Q: The target is bovine cornifelin: MSYPVTSQPQSASTCYQTQLSDWHTGLTDCCNDMPVCLCGTFAPLCLACRISDDFGECCCTPYLPGGLHSLRTGMRERYRIQGSIGKDWAALTFCLPCALCQMARELKIRE

The starting minibinder is: HPELEAAVEQRAHDPQFINFIALNIISLRRRIREAEERLEQEPSEEAEEELRRLRGMLEFMQAIAPPHVQPSPEHYEEILDFLN

This is the structural model for those sequences.
Amino acid sequence: MSYPVTSQPQSASTCYQTQLSDWHTGLTDCCNDMPVCLCGTFAPLCLACRISDDFGECCCTPYLPGGLHSLRTGMRERYRIQGSIGKDWAALTFCLPCALCQMARELKIRE
Amino acid sequence: HPELEAAVEQRAHDPQFINFIALNIISLRRRIREAEERLEQEPSEEAEEELRRLRGMLEFMQAIAPPHVQPSPEHYEEILDFLN
């Protein structure tokens, strides 16, 4: 016996949890793409604007409170990349250039 | 060379730049150790090329590192493990 309301959420939840992928590159693989590495190192806000634009958001989004966090979490959800909001915050807080470069590399790989 | 040195000097005390340099150096040293072990266990030209690439990257990161950046394995490896 099953309720019509409960069958769909169970299927979606199970599929979501078992189908997550990983980032193609690590946070500290910045030297694998030197143009992105140099941009993230010396012009992080310019790289953030490019990432936002490539993701389909306004180039102003990284300047908004929580904008970069939302972009990173949104990217993980769009591409079904495993992680957590807390780890998104930690990556951006401890090494903003690392996080931006990883996001830029991921967008180039997934086009 | 002088333009790069000026850009580094401008950012030498920025915590985000310091963490970026330190985390990448520690990560590269770890990757180099792993690549050396793989090369020893399974020699190949691909493994040798990867090791050369990693060492070149480490030299670059060390060259742009400000003098006061002292990557401590105990400190930064914990951050790397948490973030990964």
């Amino acid at each position: 016996m099953s309720y019509p309301v409960t069958s769909q959420p169970q299927s979606a939840s199970t599929c979501y949890q078992t189908q997550l992928s990983d980032w193609h590159t690590g946070l500290t693989d910045c030297c694998n793409d030197m143009p992105v590495c140099l941009c993230g190192t010396f012009a992080p806000l310019c790289l953030a604007c490019r990432i936002s634009d490539d993701f389909g958001e306004c180039c102003c989004t990284p300047y908004l409170p929580g904008g970069l966090h939302s972009l990173r979490t949104g990217m993980r959800e769009r591409y079904r990349i495993q992680g957590s909001i807390g780890k998104d915050w930690a990556a951006l807080t401890f090494c903003l250039p690392c996080a931006l470069c990883q996001m830029a590399r991921e967008l180039k790989i997934r086009e | 060379h002088p333009e790069l040195e000026a850009a580094v000097e401008q950012r030498a005390h920025d915590p985000q730049f310091i963490n970026f340099i330190a985390l990448n150096i520690i990560s590269l040293r770890r990757r180099i150790r792993e690549a050396e072990e793989r090369l020893e266990q399974e020699p190949s030209e691909e493994a040798e090329e990867e090791l050369r690439r990693l060492r070149g990257m480490l030299e670059f990161m060390q060259a742009i590192a400000p003098p006061h950046v002292q990557p401590s394995p105990e400190h930064y490896e914990e951050i790397l493990d948490f973030l990964n």

A: Every structure and outcome here reflects a computed prediction of the interface, not a laboratory measurement.

Q: Does the binder with R11S+N84I bind better or worse than the starting design?

A: Neither; it is predicted to be about the same. In binder helix 1, serine loses arginine's hydrogen bond to the backbone of target F42 but still touches that residue. Binder position 84 only grazes the target either way. The starting design remains the incumbent.

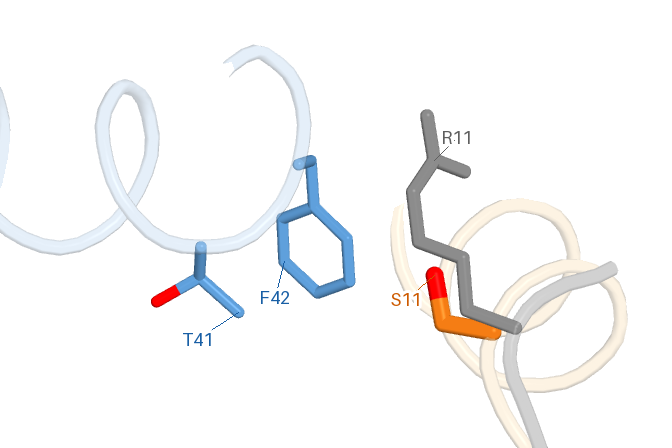
R11S beside target T41 and F42, with the old side chain gray, the new one orange and target residues blue. Throughout, dashed lines are the polar contacts of just the one model drawn; the description keeps to bonds found in a majority of the models.

Q: What's the verdict on R31S+F60M?

A: Unfavorable, with weaker predicted binding. In binder helix 2, R31S removes a salt bridge to target D29. In helix 3, F60M keeps contact with target M34 but no longer reaches L38. Either loss could be responsible.

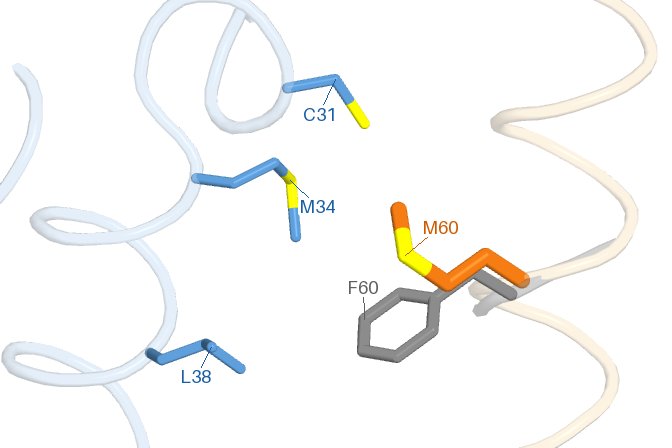
F60M with target C31, M34 and L38.

Q: How does F20Y+S27N rank against the incumbent?

A: This candidate is predicted to bind far more strongly and becomes the incumbent. Both mutations sit in helix 2. Tyrosine keeps most of phenylalanine's packing while hydrogen bonding to target T41 and the backbone of C37. Where serine bonds to target T28, asparagine reaches both the T28 backbone and D29. The added polar contacts plausibly help, but neither mutation can take the credit alone.

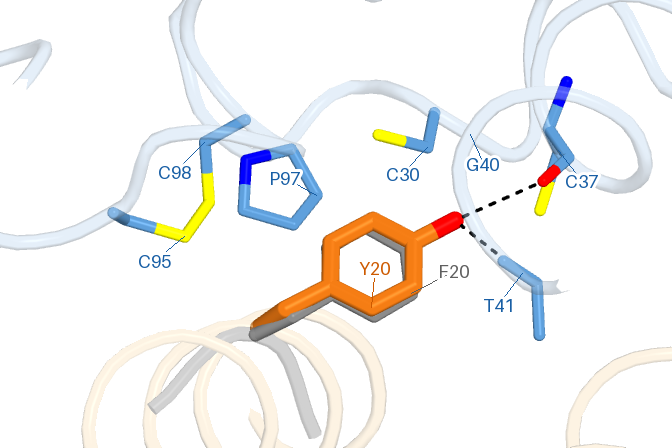
F20Y among target C30, C37, T41, C95, P97 and C98.

Q: Would swapping the incumbent for L54K improve binding?

A: No, it is a predicted setback. Binder L54, in helix 3, rests against target C31, whereas lysine finds no lasting partner. Trading a nonpolar contact for a charge probably costs more than is recovered as binder R31 shifts from target N32 to a salt bridge with D29.

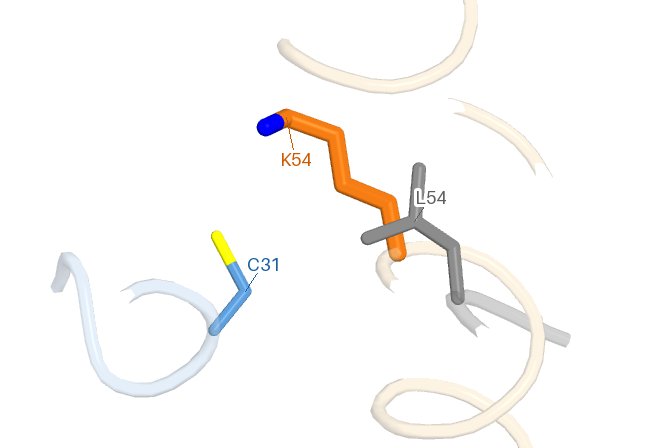
L54K near target C31.

Q: Is N24D+N27S better or worse than the incumbent?

A: Far worse in the prediction. In the incumbent's helix 2, N24 touches target C30, and N27 hydrogen bonds to target T28 and D29. The candidate cannot be placed reliably, so its contacts are unknown. Undoing S27N may hurt, as may putting a negative charge near target D29.

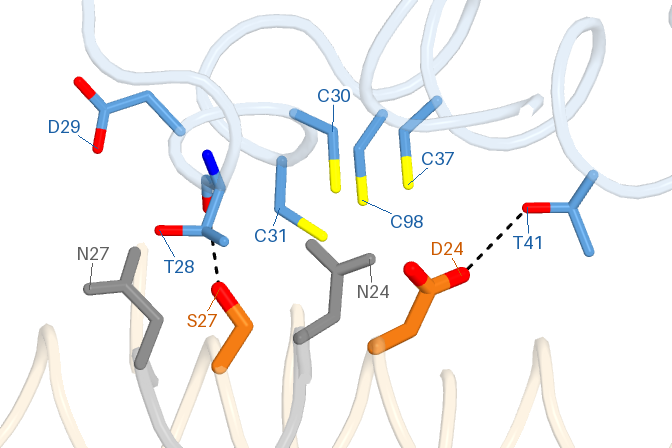
N24D+N27S with target T28, D29, C30 and C31.

Q: What's the binding verdict on N19M+M61N?

A: Strongly unfavorable: predicted binding is much weaker, with no dependable bound arrangement. Binder N19, in helix 2, hydrogen bonds to the backbone of target F94, a role methionine's side chain cannot fill. Binder M61, in helix 3, only brushes the target, though a polar replacement might disturb the binder's own packing.

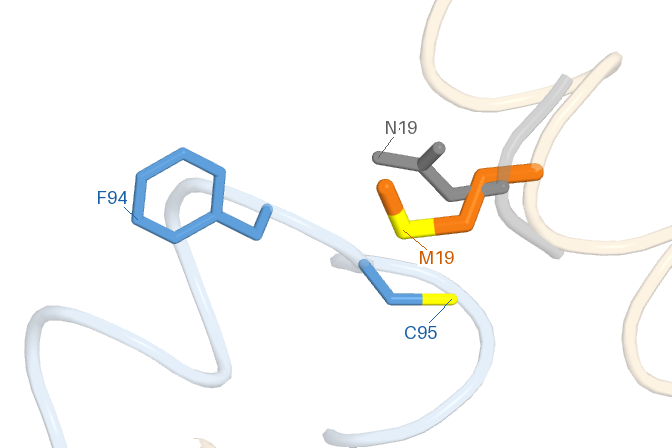
N19M beside target F94 and C95.

Q: Which binds more strongly, L4A+L23M or the incumbent?

A: Neither; they look equivalent as modelled, so the incumbent stays. Alanine in helix 1 gives up leucine's contact with target F42. Methionine in helix 2 keeps target T28 and C95 but loses F94. Both positions seem tolerant, although new contacts from binder N24 and R31 may compensate.

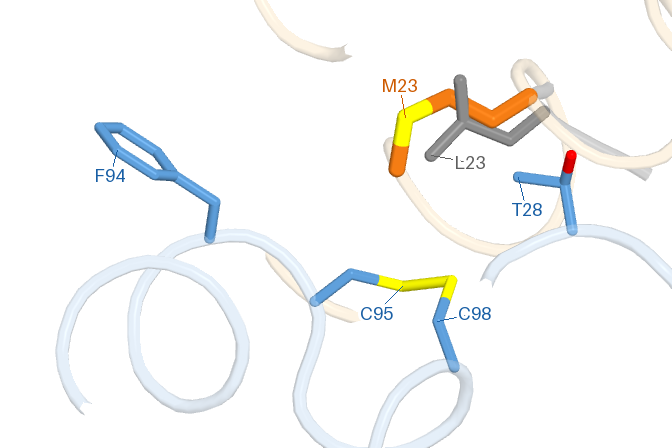
L23M with target T28, F94, C95 and C98.

Q: Would Y20K+L83V be an improvement?

A: No, it is a large predicted setback, with no trustworthy placement on the target. Binder Y20 sits among target C30, C95, P97 and C98, a mostly nonpolar pocket where burying lysine's charge is probably costly. L83V also shortens a helix 4 side chain touching target L27, A90, A91 and F94, so the cause is not isolated.

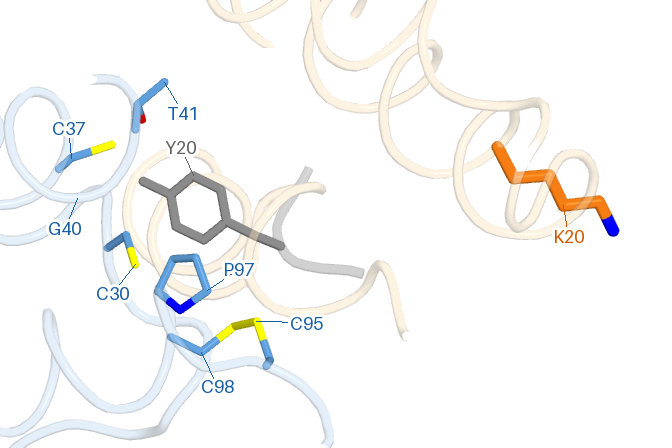
Y20K, laid onto the earlier design's pose, among target C30, T41, C95, P97 and C98.

Q: Does Y20M bind better or worse than the incumbent?

A: Better; predicted binding improves, and the mutation is carried forward. Methionine gives up tyrosine's hydrogen bonds yet still nestles against target T41, C95, P97 and C98, while binder A7 and R11 pick up target F42. Those tyrosine bonds are evidently dispensable, and a flexible, uncharged side chain may fit the pocket more comfortably.

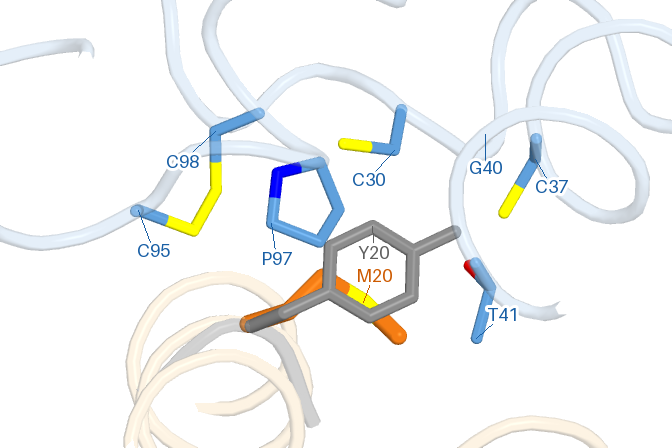
Y20M among target C37, T41, C95, P97 and C98.

Q: What's the verdict on Q16L+N24S?

A: Very unfavorable, with much weaker binding expected and no reliable arrangement to inspect. In the incumbent's helix 2, Q16 hydrogen bonds to the target backbone at T93, C95 and L96, and N24 does so at C30. Leucine's side chain cannot make such bonds, and serine may be too short.

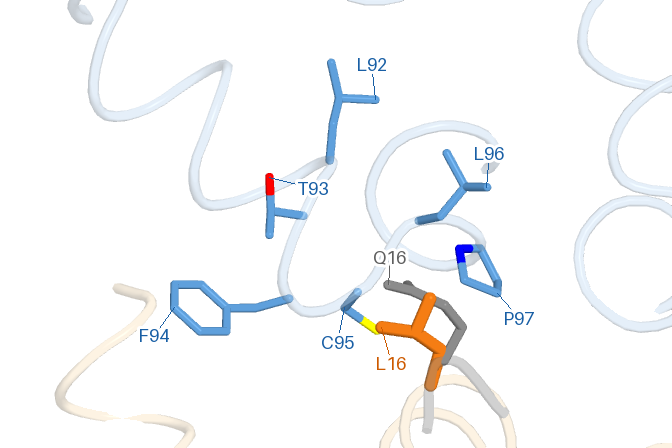
Q16L with target T93, C95, L96 and P97.

Q: Where does M57Y rank against the incumbent?

A: About level in predicted binding, so it is not kept. Tyrosine in helix 3 retains target C31 and adds M34, while binder N27 loses a hydrogen bond to target T28. The larger side chain brings no clear net benefit.

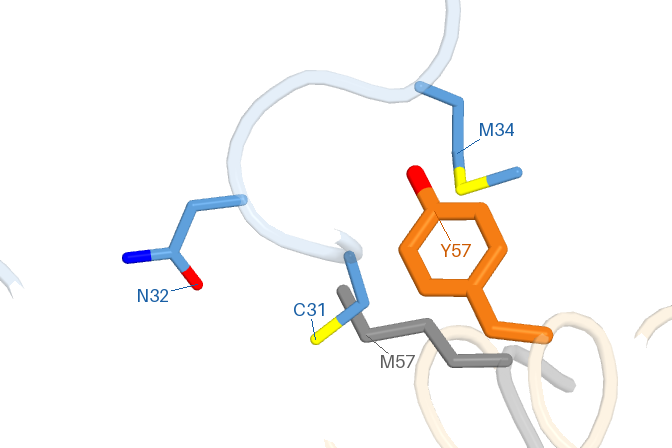
M57Y beside target C31, N32 and M34.

Q: Would switching to N24Q+L83A improve binding?

A: Yes, it is a predicted improvement and the new incumbent. Glutamine keeps the hydrogen bond to the backbone of target C30, adds another at T28 and touches C31. Alanine retains target A90 and A91 but lets go of L27. The longer amide's reach is a plausible explanation, though the mutations are not tested separately.

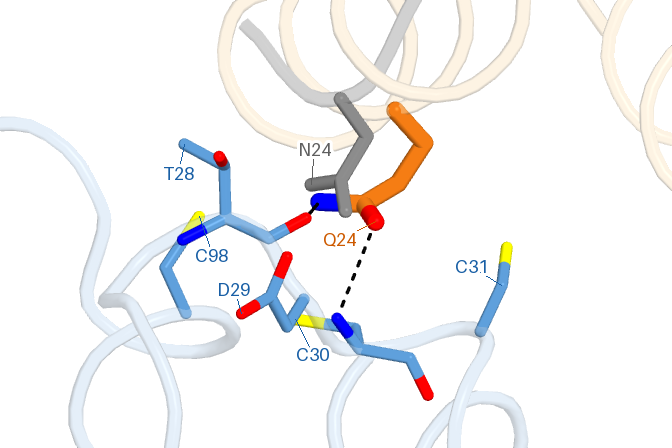
N24Q with target T28, D29, C30 and C31.

Q: Does Q16I+Q24M come out better or worse?

A: Worse; predicted binding drops sharply, and the candidate has no convincing position on the target. Both binder glutamines hydrogen bond to target backbone, Q16 around C95 and Q24 at T28 and C30. Nonpolar replacements would presumably leave those backbone groups without partners.

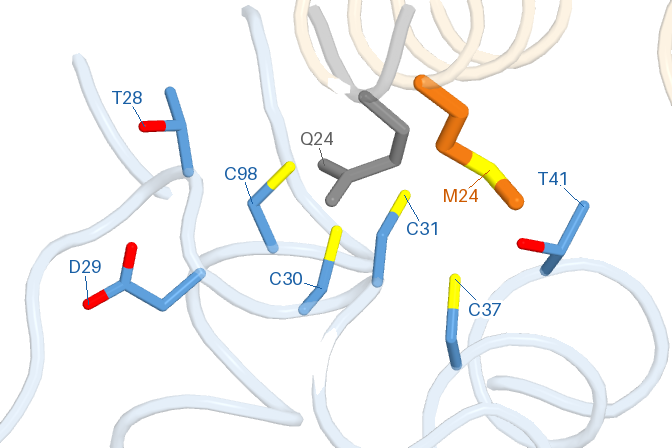
Q24M with target T28, C30, C31 and C37.

Q: And the verdict on Q16M+N27L?

A: Unfavorable, with far weaker computed binding. The mutations remove the amides that bond to the target backbone around C95 and to target T28 and D29. The new contacts cannot be modelled with confidence, but similar bulk seems a poor substitute for hydrogen bonding.

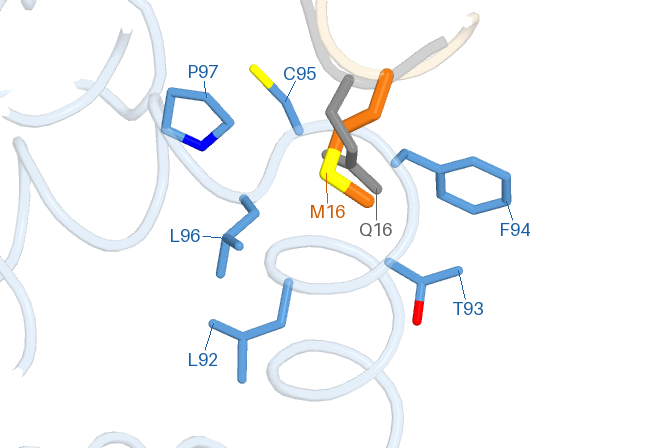
Q16M, laid onto the earlier design's pose, near target T93, C95 and L96.

Q: Which is stronger, R31Q or the incumbent?

A: The incumbent is predicted to bind more strongly. Its R31 hydrogen bonds to target N32, while the shorter, neutral glutamine makes no consistent contact. Arginine's reach, and perhaps its charge near target D29, appears useful, which also fits R31S+F60M.

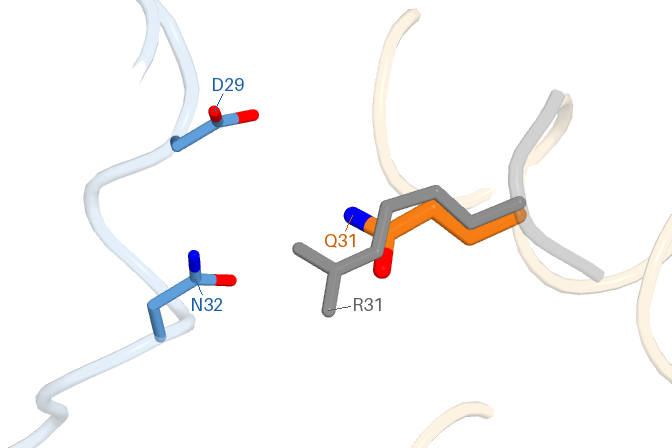
R31Q near target D29 and N32.

Q: Would adopting F60S improve things?

A: No, it is a major predicted setback. Binder F60 lies against target M34 and L38, and serine holds neither. As a lone mutation, it suggests that covering this hydrophobic patch matters greatly.

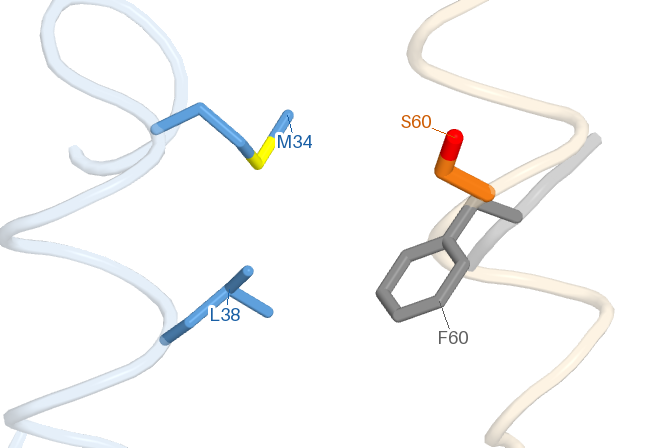
F60S beside target M34 and L38.

Q: Does F17W+N27V bind better or worse?

A: Much worse, by prediction. In helix 2, tryptophan gains a hydrogen bond to the backbone of target T41 but loses phenylalanine's contact with F42. Valine forfeits the bonds to target T28 and D29. Binder F60 also slips off target M34, suggesting a wider disturbance that either mutation could cause.

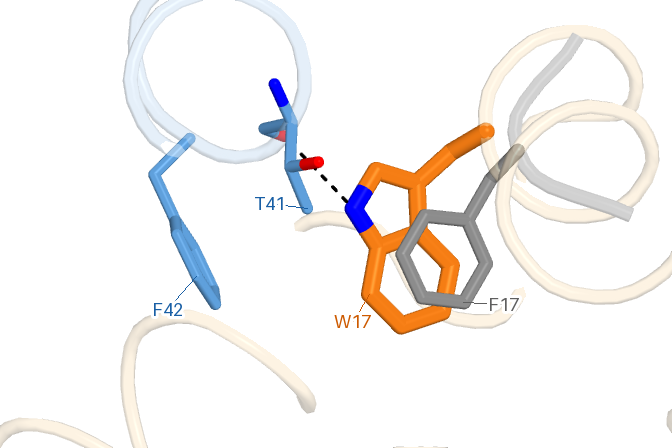
F17W with target T41 and F42.

Q: What's the verdict on L23V+M57L?

A: Indifferent: predicted binding shows no real change, and the incumbent stays. Valine keeps target T28 and exchanges C95 for F94, while leucine keeps target M34 and drops C31. Both sites again seem to accept other hydrophobic shapes.

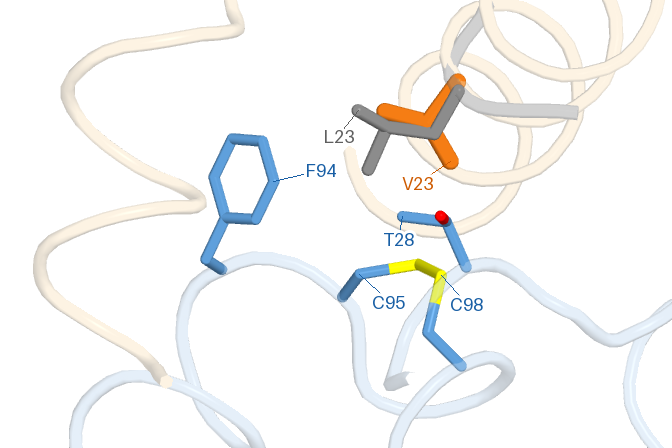
L23V with target T28, F94, C95 and C98.

Q: How does Q16I alone rank against the incumbent?

A: The incumbent is predicted to be far stronger. Isoleucine touches target P97 but loses glutamine's hydrogen bonds to the backbone of T93, C95 and L96. This mutation suffices for a large drop, so losing binder Q16 probably contributes in the earlier pairs too.

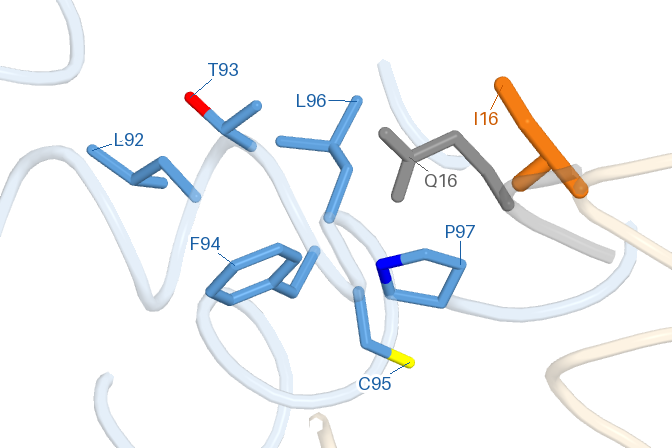
Q16I with target T93, C95, L96 and P97.

Q: Which design is best overall?

A: The one carrying F20M+N24Q+S27N+L83A, which is predicted to bind far better than the start and has a confidently modelled interface. Its sequence is: HPELEAAVEQRAHDPQFINMIALQIINLRRRIREAEERLEQEPSEEAEEELRRLRGMLEFMQAIAPPHVQPSPEHYEEILDFAN

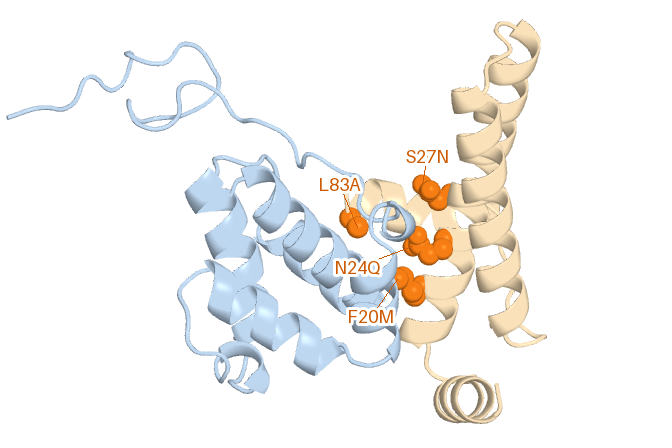
The whole final complex, with the target pale blue, the binder pale orange and side chains that differ from the start as orange spheres.

Q: What does this target want from a binder?

A: The predictions favor a helix 2 that combines hydrogen-bonding amides with nonpolar packing. Binder Q16, facing the target backbone at T93, C95 and L96, is the best-supported amide. Binder Q24 and N27, facing target T28 through C30, and binder N19, facing target F94, also look valuable, though their evidence comes from paired mutations, as does that for keeping binder F17 against target F42.

At binder position 20, methionine is favored over tyrosine in the cysteine-lined pocket. The predictions also favor a large hydrophobic side chain at binder position 60, over target M34 and L38, along with leucine at binder position 54 and arginine at 31. Binder positions 4, 11, 23, 57 and 84 tolerate the substitutions tried.

The changes to avoid are making the interface amides hydrophobic, placing lysine at binder position 54 or probably 20, shortening binder R31, and replacing binder F60 with a small polar residue.